# A nanobody on the helical surface of a tetratricopeptide repeat protein

The surface this nanobody covers is built from several helices and their short connecting loops, with nonpolar side chains lying among histidines, glutamines and charged residues. It belongs to a tetratricopeptide repeat protein from Piscirickettsiaceae, and the sequence shown may be one domain of that protein.

Target sequence: METPTNAISQSVSQQAQAAFVAGDHAEALSLLKQAIETDPNHPTWGLDLARMTFQTGRLAKAKAILASLPKSQRTTHEAKTLSTLFQFSEIIADAPEMNNLKDTLQQNPNHLESLYQLAAYWMLHHQIEKAMDCLLQSIRFDKTDRGGRAQQLLLAIFTLLQDDHPQQINAYRRQLQGILF

Starting nanobody: QVQLVESVGGLVQPGDSLRLSCAASGPTHSIVAMAWFRQVPGKEREFVSHINSEGITNYADSVEGRFTISRDSAKRTVYLQMNTLAPEDTAAYYCAALFFPSLFPSRLEEYASWGQGTLVTVSS

In silico complex, binder last:
């Protein structure tokens, strides 16, 4: 098999991304797995593997890969972003379809599970205002969500999006503070 | 490798409409979303619009209400309907494809495939 002459200095990450974009997902994953066997402490290959595994629809395996990484890699900004993406995806994995959640909320506007699941759907569709509205409604209605899962998810959204949407996030932080005090 | 080809742009008058298309070819099954960006000479390329595989759309504030992104999923083609065009819409318009789920679809760095760009000029 002919290789490029004059050694092209593509990293393993670049080669895996090129294969993935070309549609060869199995080759992309194989390249990363082989590279990790040669250097298990490489700073980015484990994160690349988790991201690409997630893209193939294998959420449970992607989460396991992320959890298996050394602590120094699991605490990076990229790892936290991936962890948040996996969290939203996990919330909707067992959820009714989006329209069913909307129908439930039409009948019972304060149905806590539906508000939580719909917020995750909205985040994955980049409808951040709708997501935060759902979570604020949950926190207003039920005190067990104050300091609970709905508040924790809303705070994760604030952290994730602060730099991209500072005015909007700051407005929502004030609304949350008004609820809690 | 996925290739993206934009339709021919054009020279139009203020207030006119124009429709751009972007056809994706090659191994397109990995595409999770498609987007339009634009670049005014001397400025950074900026986000215009995004449509994901579920048909959910997002727009930059500057074009919301005037531009509409849509798709023909059978042919892997996305469209940008541009209405009420103004001189400030003059730019090179680029189609882009997203291959990894992203919480930041307006960031250039998230897109792995790009078209060559097509020029839209709105006379002043």

All structures and binding outcomes here are computed predictions, with no affinity measurement behind them. Residues are numbered sequentially along each chain, not by an antibody scheme.

In the starting model, the binder's first complementarity-determining region (CDR1) lies beside target A22 and H25, while CDR2 meets target H125, H126 and Q127. CDR3 spans a broad surface from target Q17 to D164. Each mutant carries one change in the binder and is compared with the parent sequence, meaning the best design up to that point.

## The nonpolar contacts of CDR3 and the CDR1 edge

The L103Y mutant is predicted to bind far more weakly than the starting sequence. In CDR3, L103 rests against target L85, F88 and L160, an entirely nonpolar group. With tyrosine, the nanobody cannot be placed reliably, so its new contacts are unknown. One possible cost is burying a hydroxyl group where it has no well-placed hydrogen-bond partner.

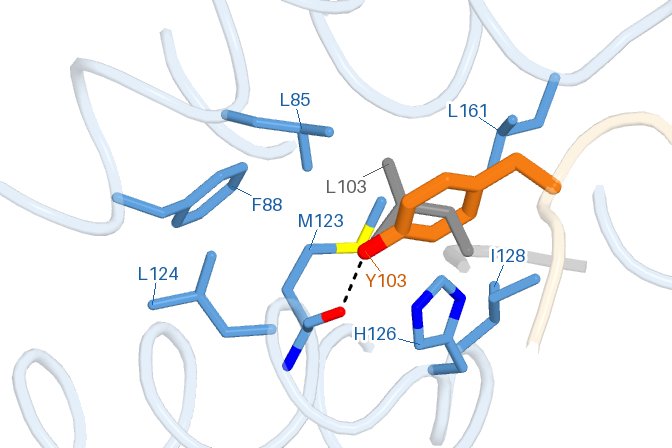
L103Y is shown with the old side chain in gray, the new one in orange, and target residues including L85, F88 and M123 in blue. The close-ups each come from a single predicted structure, whose polar contacts are dashed; the text counts only contacts that most of the models share.

F100I, also in CDR3, is predicted to be strongly deleterious. The phenylalanine lies against target Q17, F20, R51 and M52, whereas the mutant yields no dependable model of the complex. A flat ring can cover both an aromatic neighbor and the carbon chains of long polar residues, and the smaller, branched isoleucine probably cannot.

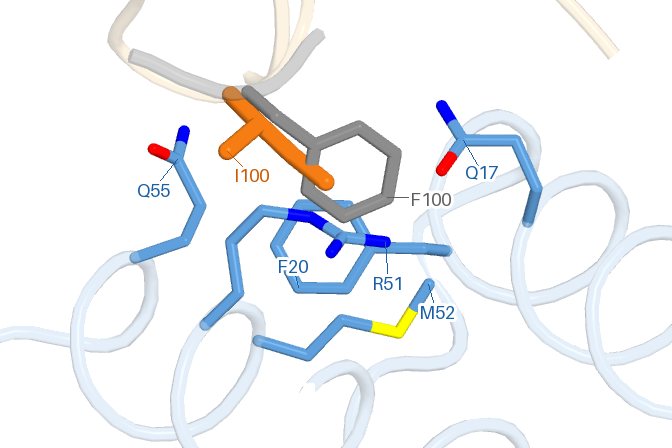
The F100I change appears with target Q17, F20, R51, M52 and Q55.

In CDR1, S30T is predicted to weaken binding. S30 forms a hydrogen bond with target H25, and the mutant's position on the target is uncertain. Because threonine retains a hydroxyl, its extra methyl group may be the difficulty, perhaps by crowding the loop or altering its shape.

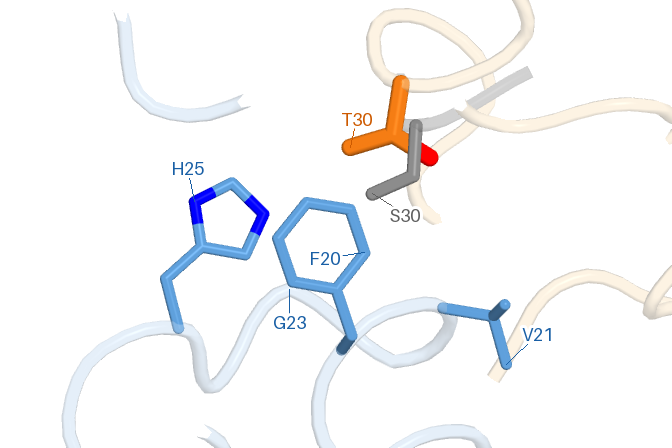
S30T is drawn beside target F20, V21, G23 and H25.

The L103F mutant is predicted to bind more tightly. Phenylalanine keeps the leucine's contacts with target L85, F88 and L160 and extends to T81, T84 and M123. This suggests that the site has room for a ring, and that tyrosine's problem is its hydroxyl. The bond from binder S30 to target H25 disappears, so that bond is apparently dispensable here. L103F enters the parent sequence.

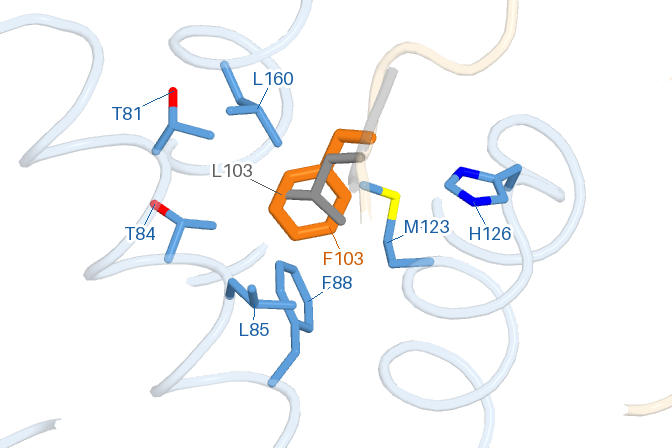
L103F is shown among target T81, T84, L85, F88, M123 and L160.

Much weaker binding is predicted for V32T in CDR1. The valine only grazes target Q55, and the threonine mutant has no reliable binding geometry. So slight a contact does not explain so large an effect. The two side chains are similar in shape, so valine's nonpolar character may matter for supporting the binder's own loops.

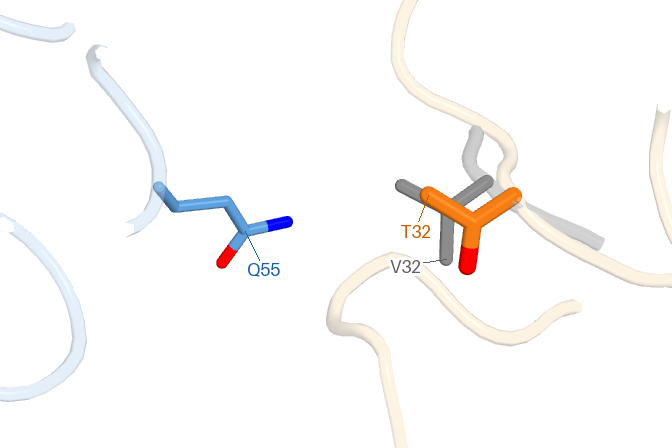
V32T is shown next to target Q55.

## CDR3 and CDR2 around target H125, H126 and D164

P101W in CDR3 is predicted to be beneficial. Proline contacts target F54, Q55 and L85. Tryptophan keeps L85, reaches L124 and H126, and uses its backbone to form a hydrogen bond with Q55. A broad ring and release from proline's backbone constraint could both contribute.

Elsewhere, binder S30 and F100 gain contact with target V21 and Q17, respectively, while CDR2 gives up some contacts, including the hydrogen bond from binder N52 to target H125. The parent sequence becomes P101W/L103F.

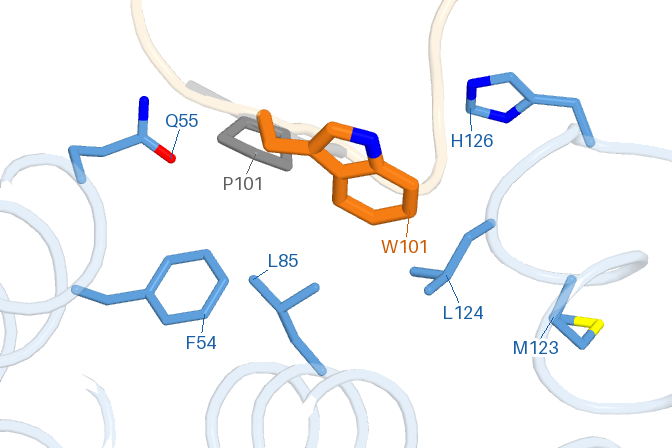
P101W appears with target F54, Q55, L85, M123, L124 and H126.

The R107T mutant is predicted to bind far more weakly. R107, in CDR3, forms a salt bridge with target D164, but the short, uncharged threonine makes no lasting contact with the target. New hydrogen bonds appear from binder T57 and N58 to target Q127, and from binder W101 to the backbone of target L124. They seem insufficient to replace the charge pair.

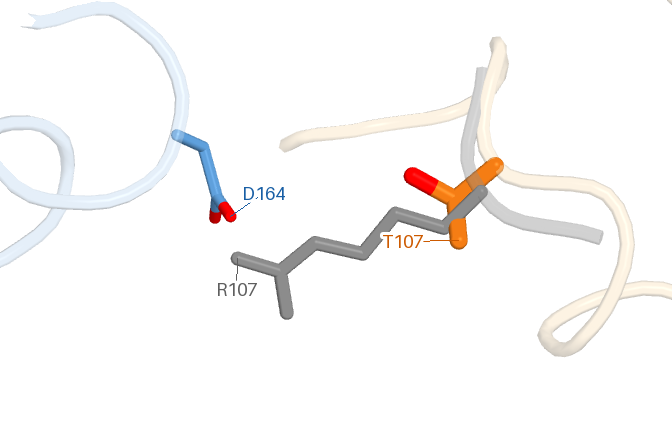
R107T is drawn with target D164.

For I56S in CDR2, the prediction is strongly deleterious. The isoleucine leans against target H125, and with serine the complex is no longer modelled with confidence. A histidine ring offers a flat face for packing despite its polar nitrogens, and serine is probably too small and polar to cover it.

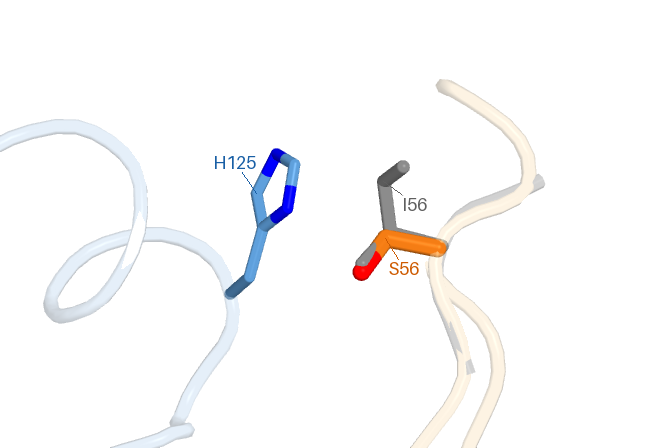
The I56S mutant is laid onto the parent's pose beside target H125.

R107G is predicted to weaken binding greatly. Glycine removes the side chain that pairs with target D164, and no trustworthy bound arrangement emerges. Added backbone flexibility may contribute, but the simplest inference covering both glycine and threonine is that this position needs arginine's reach and positive charge.

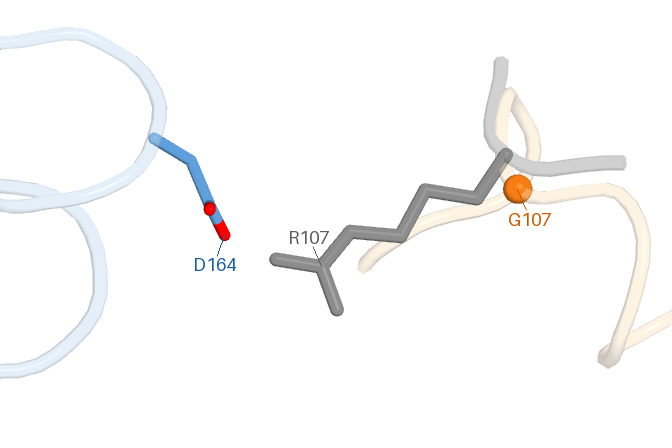
The R107G change is shown alongside target D164.

## CDR1 and the flanks of the CDR3 contact

Tighter binding is predicted for A33L in CDR1. Alanine has no persistent contact with the target, whereas leucine reaches target H126. Binder H50 also comes against H126, and binder N52 and E54 recover their contacts with target H125. The larger side chain plausibly fills a gap and helps seat CDR2. The parent sequence is now A33L/P101W/L103F.

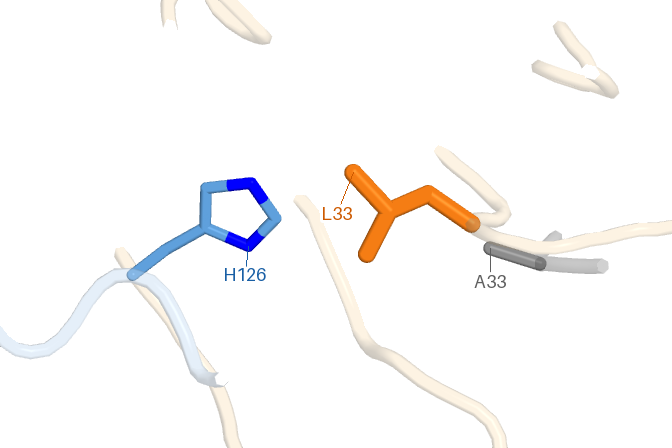
A33L is drawn beside target H126.

F104N in CDR3 is predicted to be deleterious. Phenylalanine covers target L160, L161 and D164. Asparagine stays against D164 and forms a hydrogen bond with it, but leaves both leucines. A polar bond that must compete with water is probably poor compensation for that nonpolar packing.

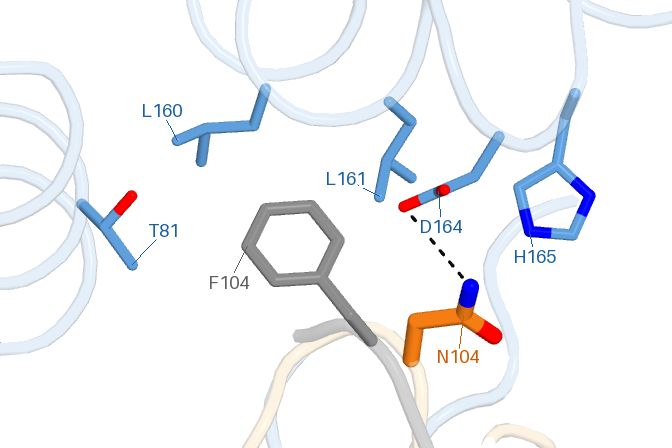
F104N appears with target T81, L160, L161, D164 and H165.

The CDR3 change F99V is predicted to be neutral. Like phenylalanine, valine touches target V21 and makes a backbone hydrogen bond to target Q55. It also reaches target F20, while binder L33 loses target H126 and binder W101 loses a bond to the backbone of target L124. A backbone bond needs no ring, which may explain the tolerance. The parent sequence keeps F99.

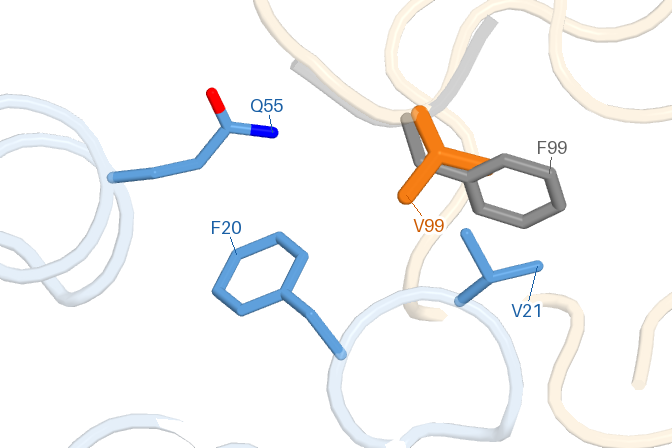
F99V is shown with target F20, V21 and Q55.

## The center of CDR3 and the neighboring target loop

The F103W mutant is predicted to bind more tightly. Phenylalanine contacts target T81, T84, L85, F88, M123 and L160. Tryptophan keeps T81, M123 and L160, exchanges the others for I128, I157 and L161, and forms a hydrogen bond with T81. Its indole seems to combine a large nonpolar surface with a polar group the site can satisfy, as tyrosine presumably does not.

CDR2 adjusts as well: among other shifts, binder I56 gains target M98 and binder N58 bonds to target Q127, while binder E54 leaves target H125. Tryptophan is carried forward at position 103.

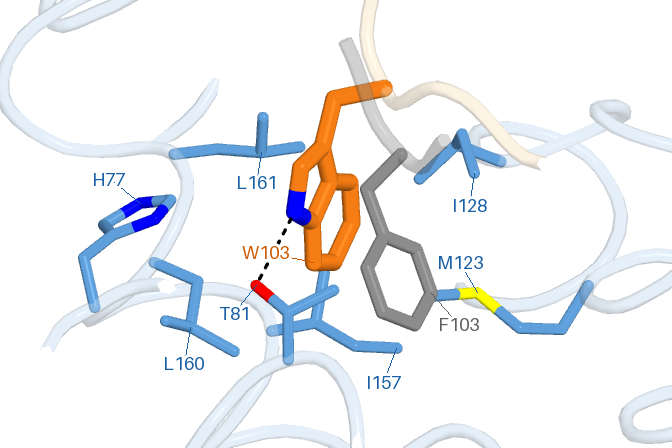
F103W is drawn among target H77, T81, M123, I128, I157, L160 and L161.

W103D is predicted to be severely deleterious. The indole's packing against the target's methionine, isoleucines and leucines is removed, and the mutant cannot be positioned with any certainty. Aspartate could in principle bond to target T81, but it would probably leave much of the space empty and bury a charge in nonpolar surroundings.

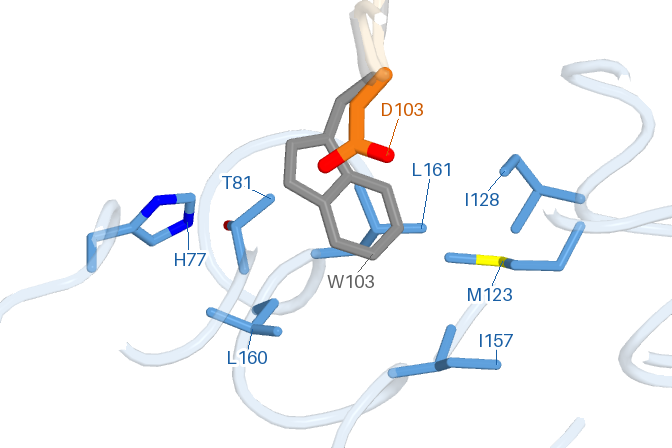
The W103D mutant is laid onto the parent's pose among target T81, M123, I128, I157, L160 and L161.

At the adjacent position, the S102K mutant is predicted to bind much more weakly. S102 makes a backbone hydrogen bond to target H126, which lysine scarcely touches. Binder W101 also loses contact with target L124 and I128. Although the lost bond involves the backbone, a small side chain may be what lets this stretch of CDR3 approach closely enough to make it.

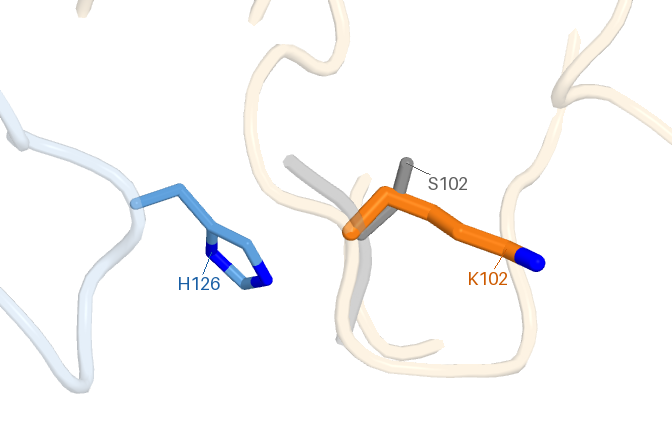
S102K is shown beside target H126.

W101F leaves predicted binding about the same. In the current parent, W101 contacts target T81, L85, M123, L124, H126 and I128 and bonds to the backbone of M123. Phenylalanine retains only L85 and L124, while CDR1 shifts its contacts from target G23 and H25 toward V21. The indole's additional contacts therefore appear to add little. The parent sequence retains W101.

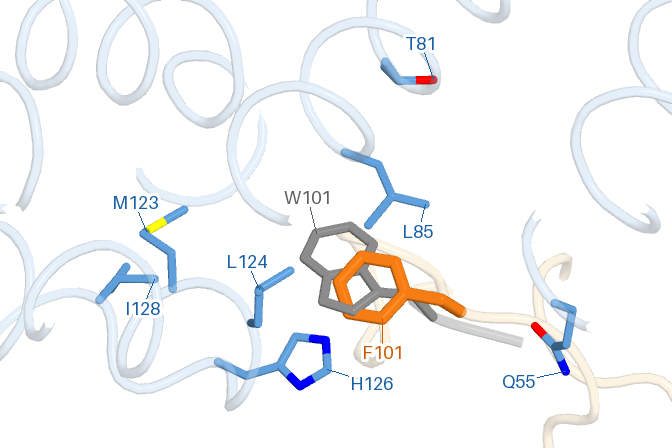
W101F appears with target T81, L85, M123, L124, H126 and I128.

For W101L, far weaker binding is predicted. Leucine touches target F54 and L85 and makes a backbone hydrogen bond to Q55, much as the original proline did. It misses target L124, which both tryptophan and phenylalanine reach. Taken together, the variants suggest that this position favors an aromatic ring able to span target L85 and L124.

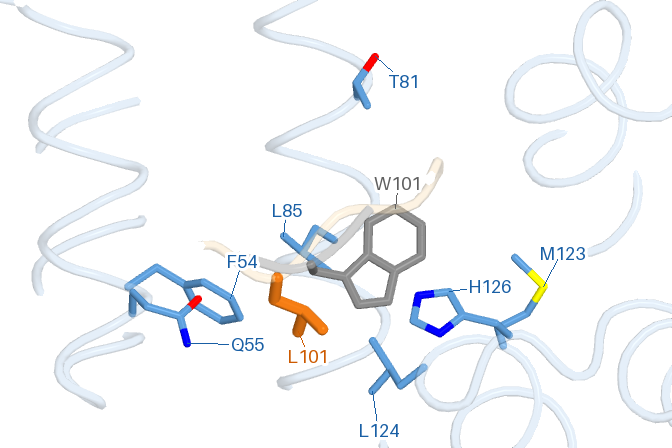
W101L is drawn with target residues including F54, Q55, L85 and L124.

The CDR1 change L33H is predicted to be deleterious. Histidine contacts target H126 just as leucine does, so that contact alone does not explain the result. Elsewhere, binder I56 loses target M98, and CDR1 shifts toward target V21, although a similar shift accompanies the neutral W101F. Leucine may simply fit better than either the short alanine or the more polar histidine, and it stays.

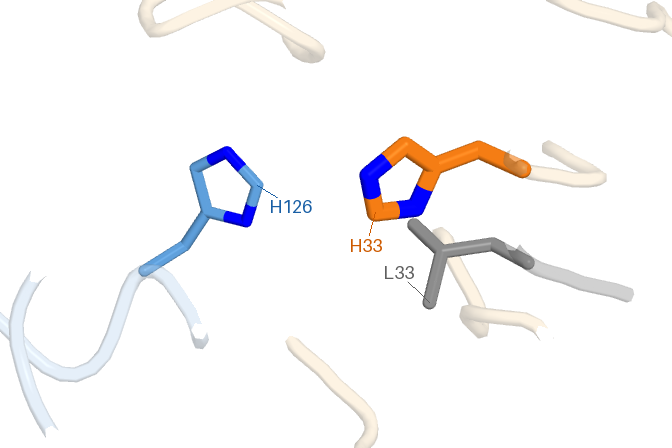
L33H is shown next to target H126.

## The whole interface

The best design carries A33L/P101W/L103W, with position 103 reached by way of phenylalanine. It is predicted to bind far more tightly than the starting nanobody, and its interface is modelled with confidence.

Final sequence: QVQLVESVGGLVQPGDSLRLSCAASGPTHSIVLMAWFRQVPGKEREFVSHINSEGITNYADSVEGRFTISRDSAKRTVYLQMNTLAPEDTAAYYCAALFFWSWFPSRLEEYASWGQGTLVTVSS

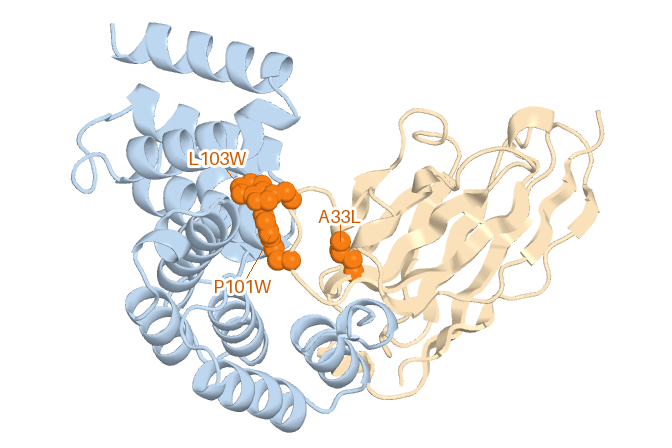
The final complex shows the target in pale blue and the binder in pale orange, with side chains that differ from the start as orange spheres.

The predictions favor a binder built around an aromatic CDR3. Tryptophan does best at position 103, where it meets target M123, I128, I157, L160 and L161 and bonds to T81. Position 101 takes tryptophan or phenylalanine against target L85 and L124. On either side, binder F100 covers the surface around target F20 and M52, and binder F104 lies on target L161. Position 99 is more forgiving and accepts valine.

Around this core, the models favor a small serine at binder position 102, arginine at 107 to pair with target D164, and the nonpolar L33 and I56 against target H126 and H125, respectively. They disfavor tyrosine or aspartate at 103, aliphatic replacements for the rings at 100 and 101, lysine at 102, and loss of the charge at 107. They also advise against polar replacements at 32, 33, 56 and 104, and against even the modest step from serine to threonine at 30.